Side-chain substitutions in a nanobody against peptide deformylase

The target is peptide deformylase from the Parcubacteria group, possibly a single domain of it: MKKILQKENSILRKVAQEVPIKEIGSAKIKKIIKEMTEALANEPEGVALAAPQIGYGLRLFIVAKHKLSQEENPLAGGEFLIFINPKILKTSQKKVFLKEGCLSLTGIYKEIWRKEKALIEAYDENGKKFRRGASGLLAEIIQHEVDHLNGILFIDKK

The starting nanobody is: QVQLQESGGGLVQPGGSLRLSCAASGDISSFDNVGWYRQAPGHQRELVAVKTSEGDSPYTESVKGRFTISRDNARKMVYLQMNSLKPEDTAVYYCNARKYDEKYTFGRKTDYWGQGTQVTVSS

Predicted complex (target, then binder):
Amino acid sequence: MKKILQKENSILRKVAQEVPIKEIGSAKIKKIIKEMTEALANEPEGVALAAPQIGYGLRLFIVAKHKLSQEENPLAGGEFLIFINPKILKTSQKKVFLKEGCLSLTGIYKEIWRKEKALIEAYDENGKKFRRGASGLLAEIIQHEVDHLNGILFIDKK
Amino acid sequence: QVQLQESGGGLVQPGGSLRLSCAASGDISSFDNVGWYRQAPGHQRELVAVKTSEGDSPYTESVKGRFTISRDNARKMVYLQMNSLKPEDTAVYYCNARKYDEKYTFGRKTDYWGQGTQVTVSS
Repeated sequence: MKKILQKENSILRKVAQEVPIKEIGSAKIKKIIKEMTEALANEPEGVALAAPQIGYGLRLFIVAKHKLSQEENPLAGGEFLIFINPKILKTSQKKVFLKEGCLSLTGIYKEIWRKEKALIEAYDENGKKFRRGASGLLAEIIQHEVDHLNGILFIDKK
Repeated sequence: QVQLQESGGGLVQPGGSLRLSCAASGDISSFDNVGWYRQAPGHQRELVAVKTSEGDSPYTESVKGRFTISRDNARKMVYLQMNSLKPEDTAVYYCNARKYDEKYTFGRKTDYWGQGTQVTVSS
């Protein structure tokens, strides 16, 4: 099982590279996704994970679906949202003030400003492009995880 | 678990001042933040000011420099001093206390709301 890297690791400050579209759905990318889902599932506090947090400089993040519903019992089969080569297309002007933590910043929490809504475009694990509007918790997660792919940590925010 | 009751709203001329008060039925020191929100007709409820557990006081941009949030834990009170009031400040103002679920890194929030107090700034 891959170790979740902490804030001092330099990979968390680099800009991640896109996954070549022809490689989406390959055994290589499926293995990375599997390692990410296993690492996230092993963290009781974890809601989402970006690939750089387990040492892959790739534009890929995942979200645990059951954590979005606040269910106490996780769904069998490790149901995750998977975002490959994600791009935030637009955000609302309205901001919200929300508390964030991160698996790579153990024991650190900060209330920060986030955009209330976001529209994201990405590829799923089968290489299909999709767009998704989000608000609330998912919009916060999207911004947090895309920041990871750009070498930005939530402690940088005001 | 906690009940919040606002007071101090009313009708005021532009440039005037009001002080809103929020009485809590219980200890508010255990909440992650307390604050004020407002809702104008035809608009969604929006954040005005928050007092965080760390002592910070973030404000929405339109009220910075004019509004001041404070709290008195011993008296279980939250206040909003509103100066230099403008017609666009007209709204129902709601007191809020918020607690985050500490179970997850992106904690869920539980909000407790008052019933609201009307502030009207007539031009």

The site combines a target strand (Phe97 to Glu100), nearby Tyr109, Glu111 and Trp113, and a pocket lined by Val47 and helical Leu137, Glu140, Ile141 and His144. Both chains are numbered sequentially, without an antibody scheme. All structures and effects here come from computational prediction, and none has been confirmed by experiment.

What does Lys109→Pro in the binder's CDR3 loop do?

Result: The predicted effect is positive, and this variant becomes the running best. Lysine rests against target Leu98, whereas proline has no stable partner. Elsewhere, binder Tyr100 gains packing against target Glu111, and binder Arg108 leaves target Gln70. Proline may help by restricting the loop's shape.

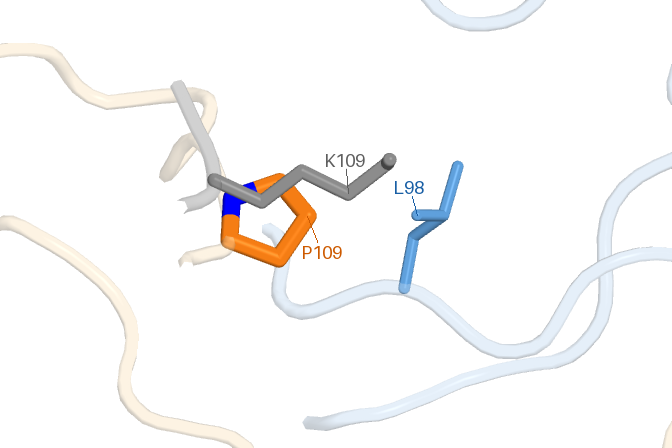
Lys109→Pro is shown near target Leu98, with the old side chain gray, the new one orange and the target blue. Here and below, any dashes link polar atoms that lie close in one sampled model; a bond that most other predictions lack is treated as absent in the text.

How does Asp32→Phe in the binder's CDR1 fare?

Result: It ranks far lower and is dropped. Aspartate forms a salt bridge with target Lys99. The ring lies against target Lys99 and Glu111, but packing on these charged residues apparently cannot replace the charge pair.

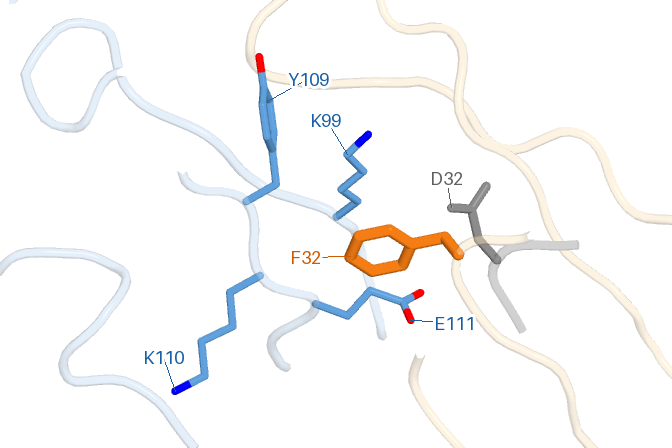
Asp32→Phe is shown with target Lys99, Tyr109 and Glu111.

What follows from Tyr100→Met in CDR3?

Result: This is computed to be highly unfavorable. The binder's tyrosine packs against target Leu98, Lys99 and Glu111, and hydrogen-bonds to Glu111 and the Phe97 backbone. With methionine, the nanobody cannot be placed reliably, suggesting that a flexible chain is a poor substitute for the ring and its hydroxyl.

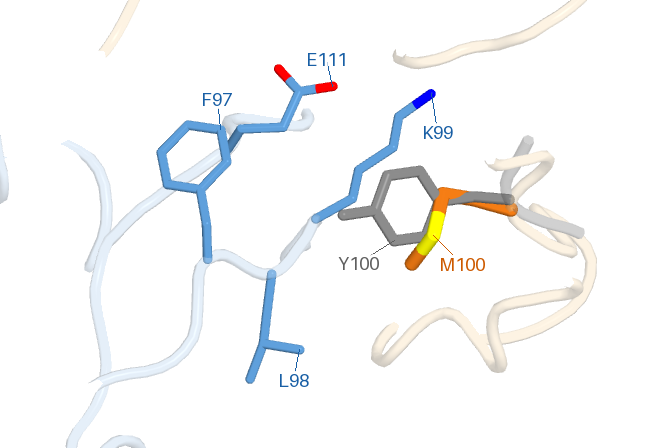
Tyr100→Met appears beside target Phe97, Leu98, Lys99 and Glu111.

How do the binder substitutions Arg98→Tyr and Tyr100→Phe perform together?

Result: The variant is far inferior by the score. Both original residues hydrogen-bond to the backbone of target Phe97, and phenylalanine lacks the hydroxyl suited to bonding with target Glu111. No dependable complex emerges, and either substitution could be responsible.

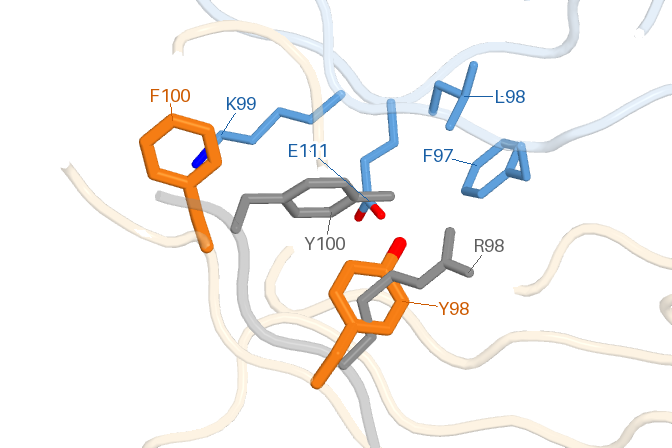
Arg98→Tyr and Tyr100→Phe are overlaid on the earlier pose, by target Phe97, Leu98, Lys99 and Glu111.

What happens with Tyr59→Gly in CDR2 plus Phe106→His in CDR3?

Result: The predicted effect is negative, so neither is kept. In the target pocket, histidine adds a hydrogen bond to Glu140 but loses phenylalanine's contacts with Glu100 and Leu137. Glycine gives up a glancing contact with target Trp113, which binder Pro58 also leaves. The pocket may prefer a nonpolar ring, though the two effects cannot be separated.

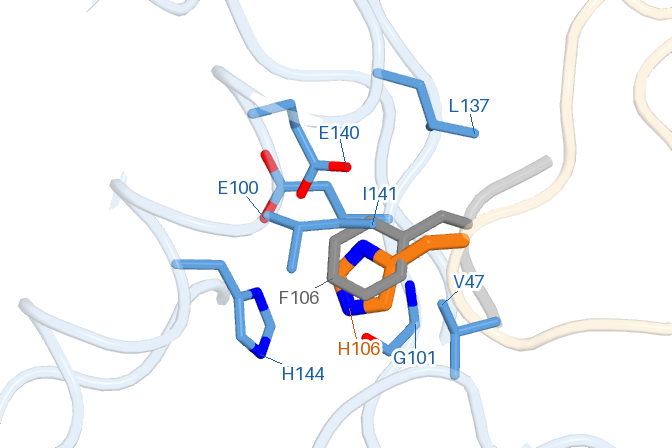
Phe106→His is shown among target Val47, Leu137, Glu140, Ile141 and His144.

Where does the binder rank with Tyr100→Gln?

Result: It ranks far below the running best. Glutamine can form hydrogen bonds, yet no trustworthy binding arrangement is found. Polarity alone seems unable to replace a ring lying along target Leu98 and Lys99.

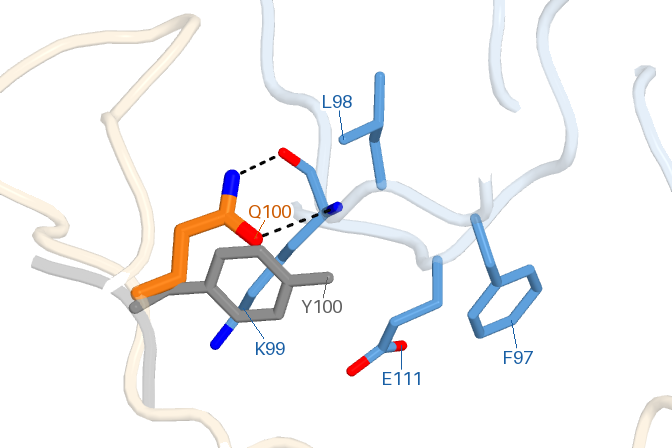
Tyr100→Gln is drawn with target Phe97, Leu98, Lys99 and Glu111.

What about Tyr100→Asp with Tyr104→Trp, both in CDR3?

Result: By the model, this variant is much less likely to bind. Binder Tyr104 originally touches target Glu45, Val47 and Lys67, but the new contacts are too uncertain to read. Aspartate removes a ring and may repel target Glu111, although this pair does not isolate its effect.

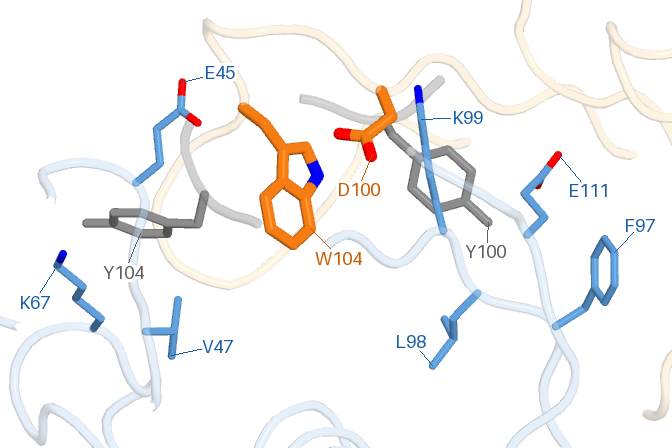
Tyr100→Asp and Tyr104→Trp are overlaid on the earlier pose, near target Val47, Lys67, Lys99 and Glu111.

What is the effect of Glu102→Leu in CDR3?

Result: It is computed to be favorable and joins Pro109 in the running best. Glutamate only grazes target Glu45, a like charge. Leucine settles against target Lys99 and Tyr109, whose hydrocarbon stem and ring plausibly suit a nonpolar neighbor.

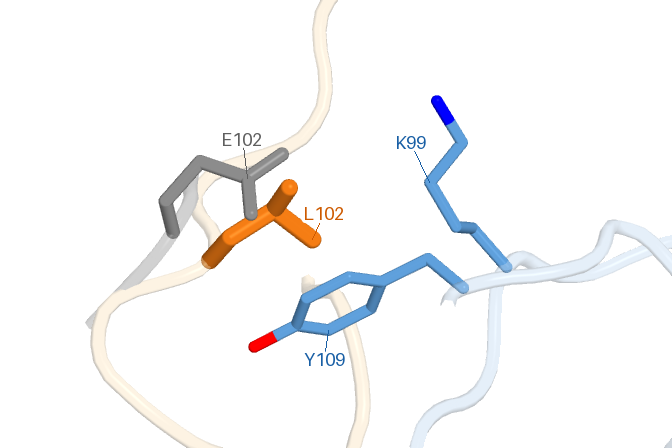
Glu102→Leu appears with target Lys99 and Tyr109.

How does this binder respond to Tyr100→Glu?

Result: The predicted effect is strongly negative, and tyrosine stays. The variant has no reliable placement. Losing the ring's packing and bringing a negative charge near target Glu111 are both plausible causes.

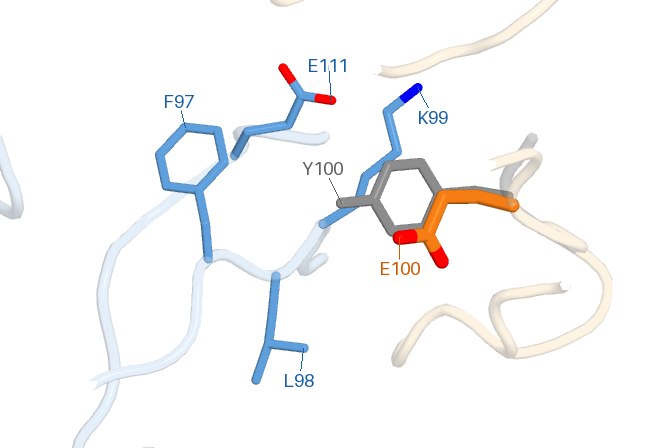
Tyr100→Glu is shown by target Phe97, Leu98, Lys99 and Glu111.

What comes of Ser30→Lys in CDR1 together with Tyr59→Met in CDR2?

Result: The pair is superior by the score, and both are carried forward. Binder position 30 has no lasting target contact before or after, and methionine brushes target Trp113 as lightly as tyrosine does. The contacts do not explain the gain.

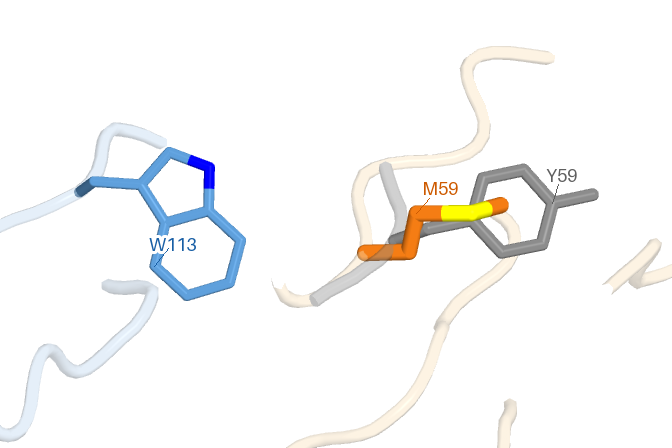
Tyr59→Met is drawn next to target Trp113.

How does CDR3 take Tyr100→Gln combined with Leu102→Phe?

Result: The variant ranks far lower and is set aside. It replaces the binder's tyrosine, now also hydrogen-bonded to the target Lys99 backbone, and the leucine lying against target Lys99 and Tyr109. No credible complex is predicted. Glutamine does similar damage alone, so little can be inferred about phenylalanine.

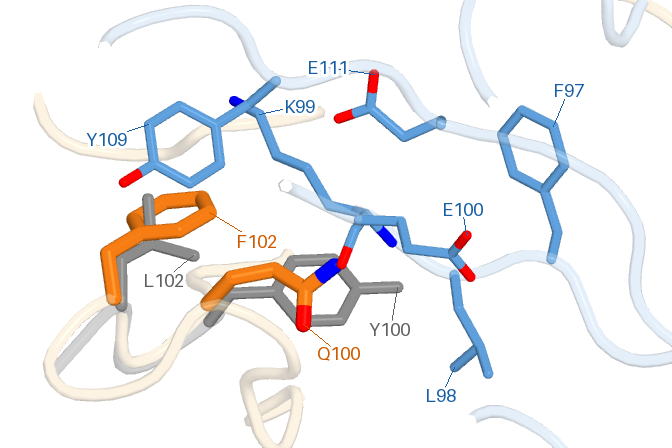
Tyr100→Gln and Leu102→Phe appear with target Leu98, Lys99, Tyr109 and Glu111.

What do Tyr100→Asn and Tyr104→Phe do to the binder?

Result: Together they are computed to be very unfavorable. The binding geometry is unresolved, leaving no new contacts to compare. Earlier variants point toward the loss of Tyr100 from the target strand, but removing the hydroxyl at binder position 104 could contribute.

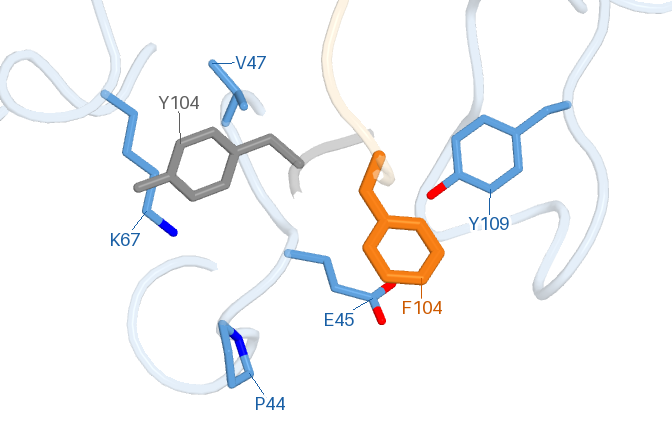
Tyr104→Phe is overlaid on the earlier pose, beside target Glu45, Val47 and Lys67.

How does Leu102→Gln in CDR3 compare with the running best?

Result: It is inferior by the score, so leucine remains. Glutamine does not maintain the packing against target Lys99 and Tyr109, and binder Pro58 slips off target Trp113. Like the comparison with glutamate, this suggests a preference for a nonpolar side chain.

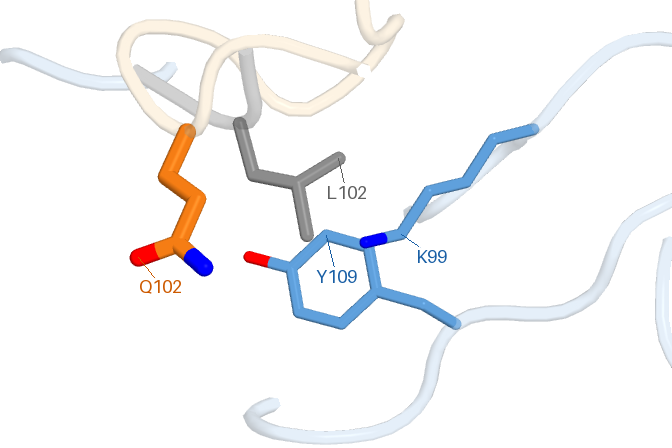
Leu102→Gln is shown with target Lys99 and Tyr109.

What does Tyr104→Val in CDR3 bring?

Result: The model makes this variant less likely to bind, and it is not kept. Valine still touches target Glu45 and Val47 but not Lys67. Binder Tyr100 and Arg108 lose hydrogen bonds to the backbones of target Lys99 and Lys67, respectively. New links, from binder Gln44 to target Lys94 and binder Arg108 to target Glu140, apparently do not compensate.

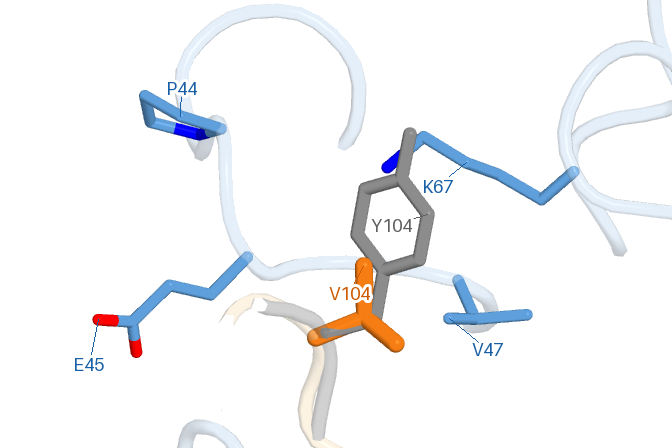
Tyr104→Val appears among target Pro44, Glu45, Val47 and Lys67.

What happens when Tyr104→Trp is paired with Gly107→Pro in CDR3?

Result: The variant ranks higher and becomes the running best. Tryptophan keeps target Val47 and Lys67 while releasing Glu45. Proline trades glycine's backbone hydrogen bond with target Lys99 for packing against target Lys99, Glu100 and Tyr109. Among other shifts, binder Arg108 gains a salt bridge with target Glu140, while binder Tyr100 loses its links to target Phe97 and Glu111. Added packing and a stiffer loop may outweigh those losses, but neither substitution can be credited alone.

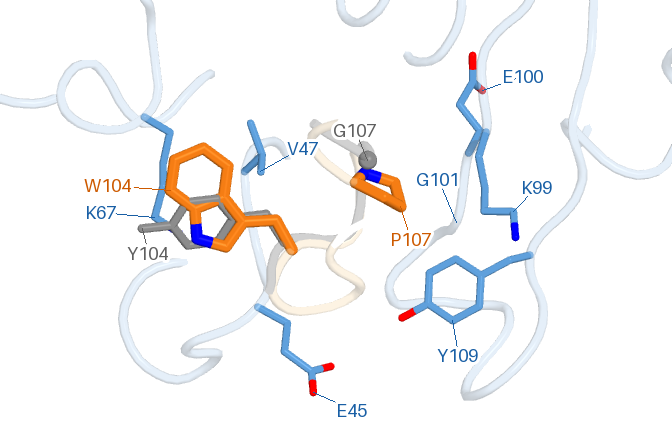
Tyr104→Trp and Gly107→Pro are shown with target Val47, Lys67, Lys99, Glu100 and Tyr109.

This variant is the overall best, ranking far above the start with a confidently predicted interface. It carries Ser30→Lys, Tyr59→Met, Glu102→Leu, Tyr104→Trp, Gly107→Pro and Lys109→Pro: QVQLQESGGGLVQPGGSLRLSCAASGDISKFDNVGWYRQAPGHQRELVAVKTSEGDSPMTESVKGRFTISRDNARKMVYLQMNSLKPEDTAVYYCNARKYDLKWTFPRPTDYWGQGTQVTVSS

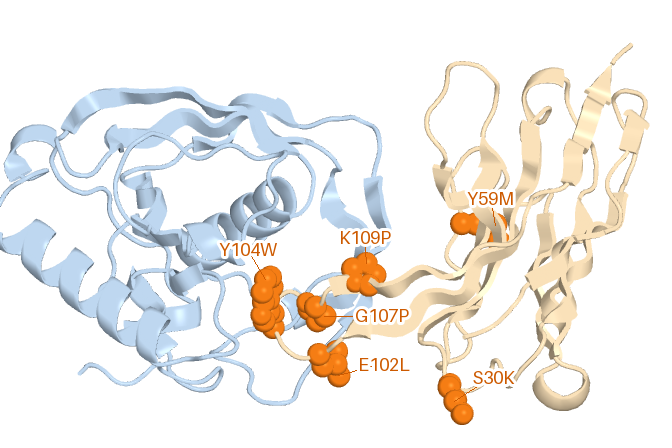
The final complex has the target in pale blue, the binder in pale orange and the substituted side chains as orange spheres.

The predictions favor an interface carried mainly by CDR3. They favor tyrosine at binder position 100, along target Leu98 and Lys99: every variant replacing it ranks far lower, although its bond to target Glu111 is absent from the best design. They also favor nonpolar leucine at 102 against target Tyr109 and a large aromatic at 104 reaching target Val47 and Lys67. Proline suits binder position 109, while support for Pro107 and for Phe106 in the pocket comes from paired substitutions. Outside CDR3, acidic binder Asp32 pairs with target Lys99, and binder Leu47, Thr52 and Pro58 cover the target's Phe97 and Trp113 patch. By these predictions, the changes to avoid in the binder are replacing Tyr100, trading the Asp32 charge for a ring, making 102 polar, shrinking 104, and combining histidine at 106 with glycine at 59.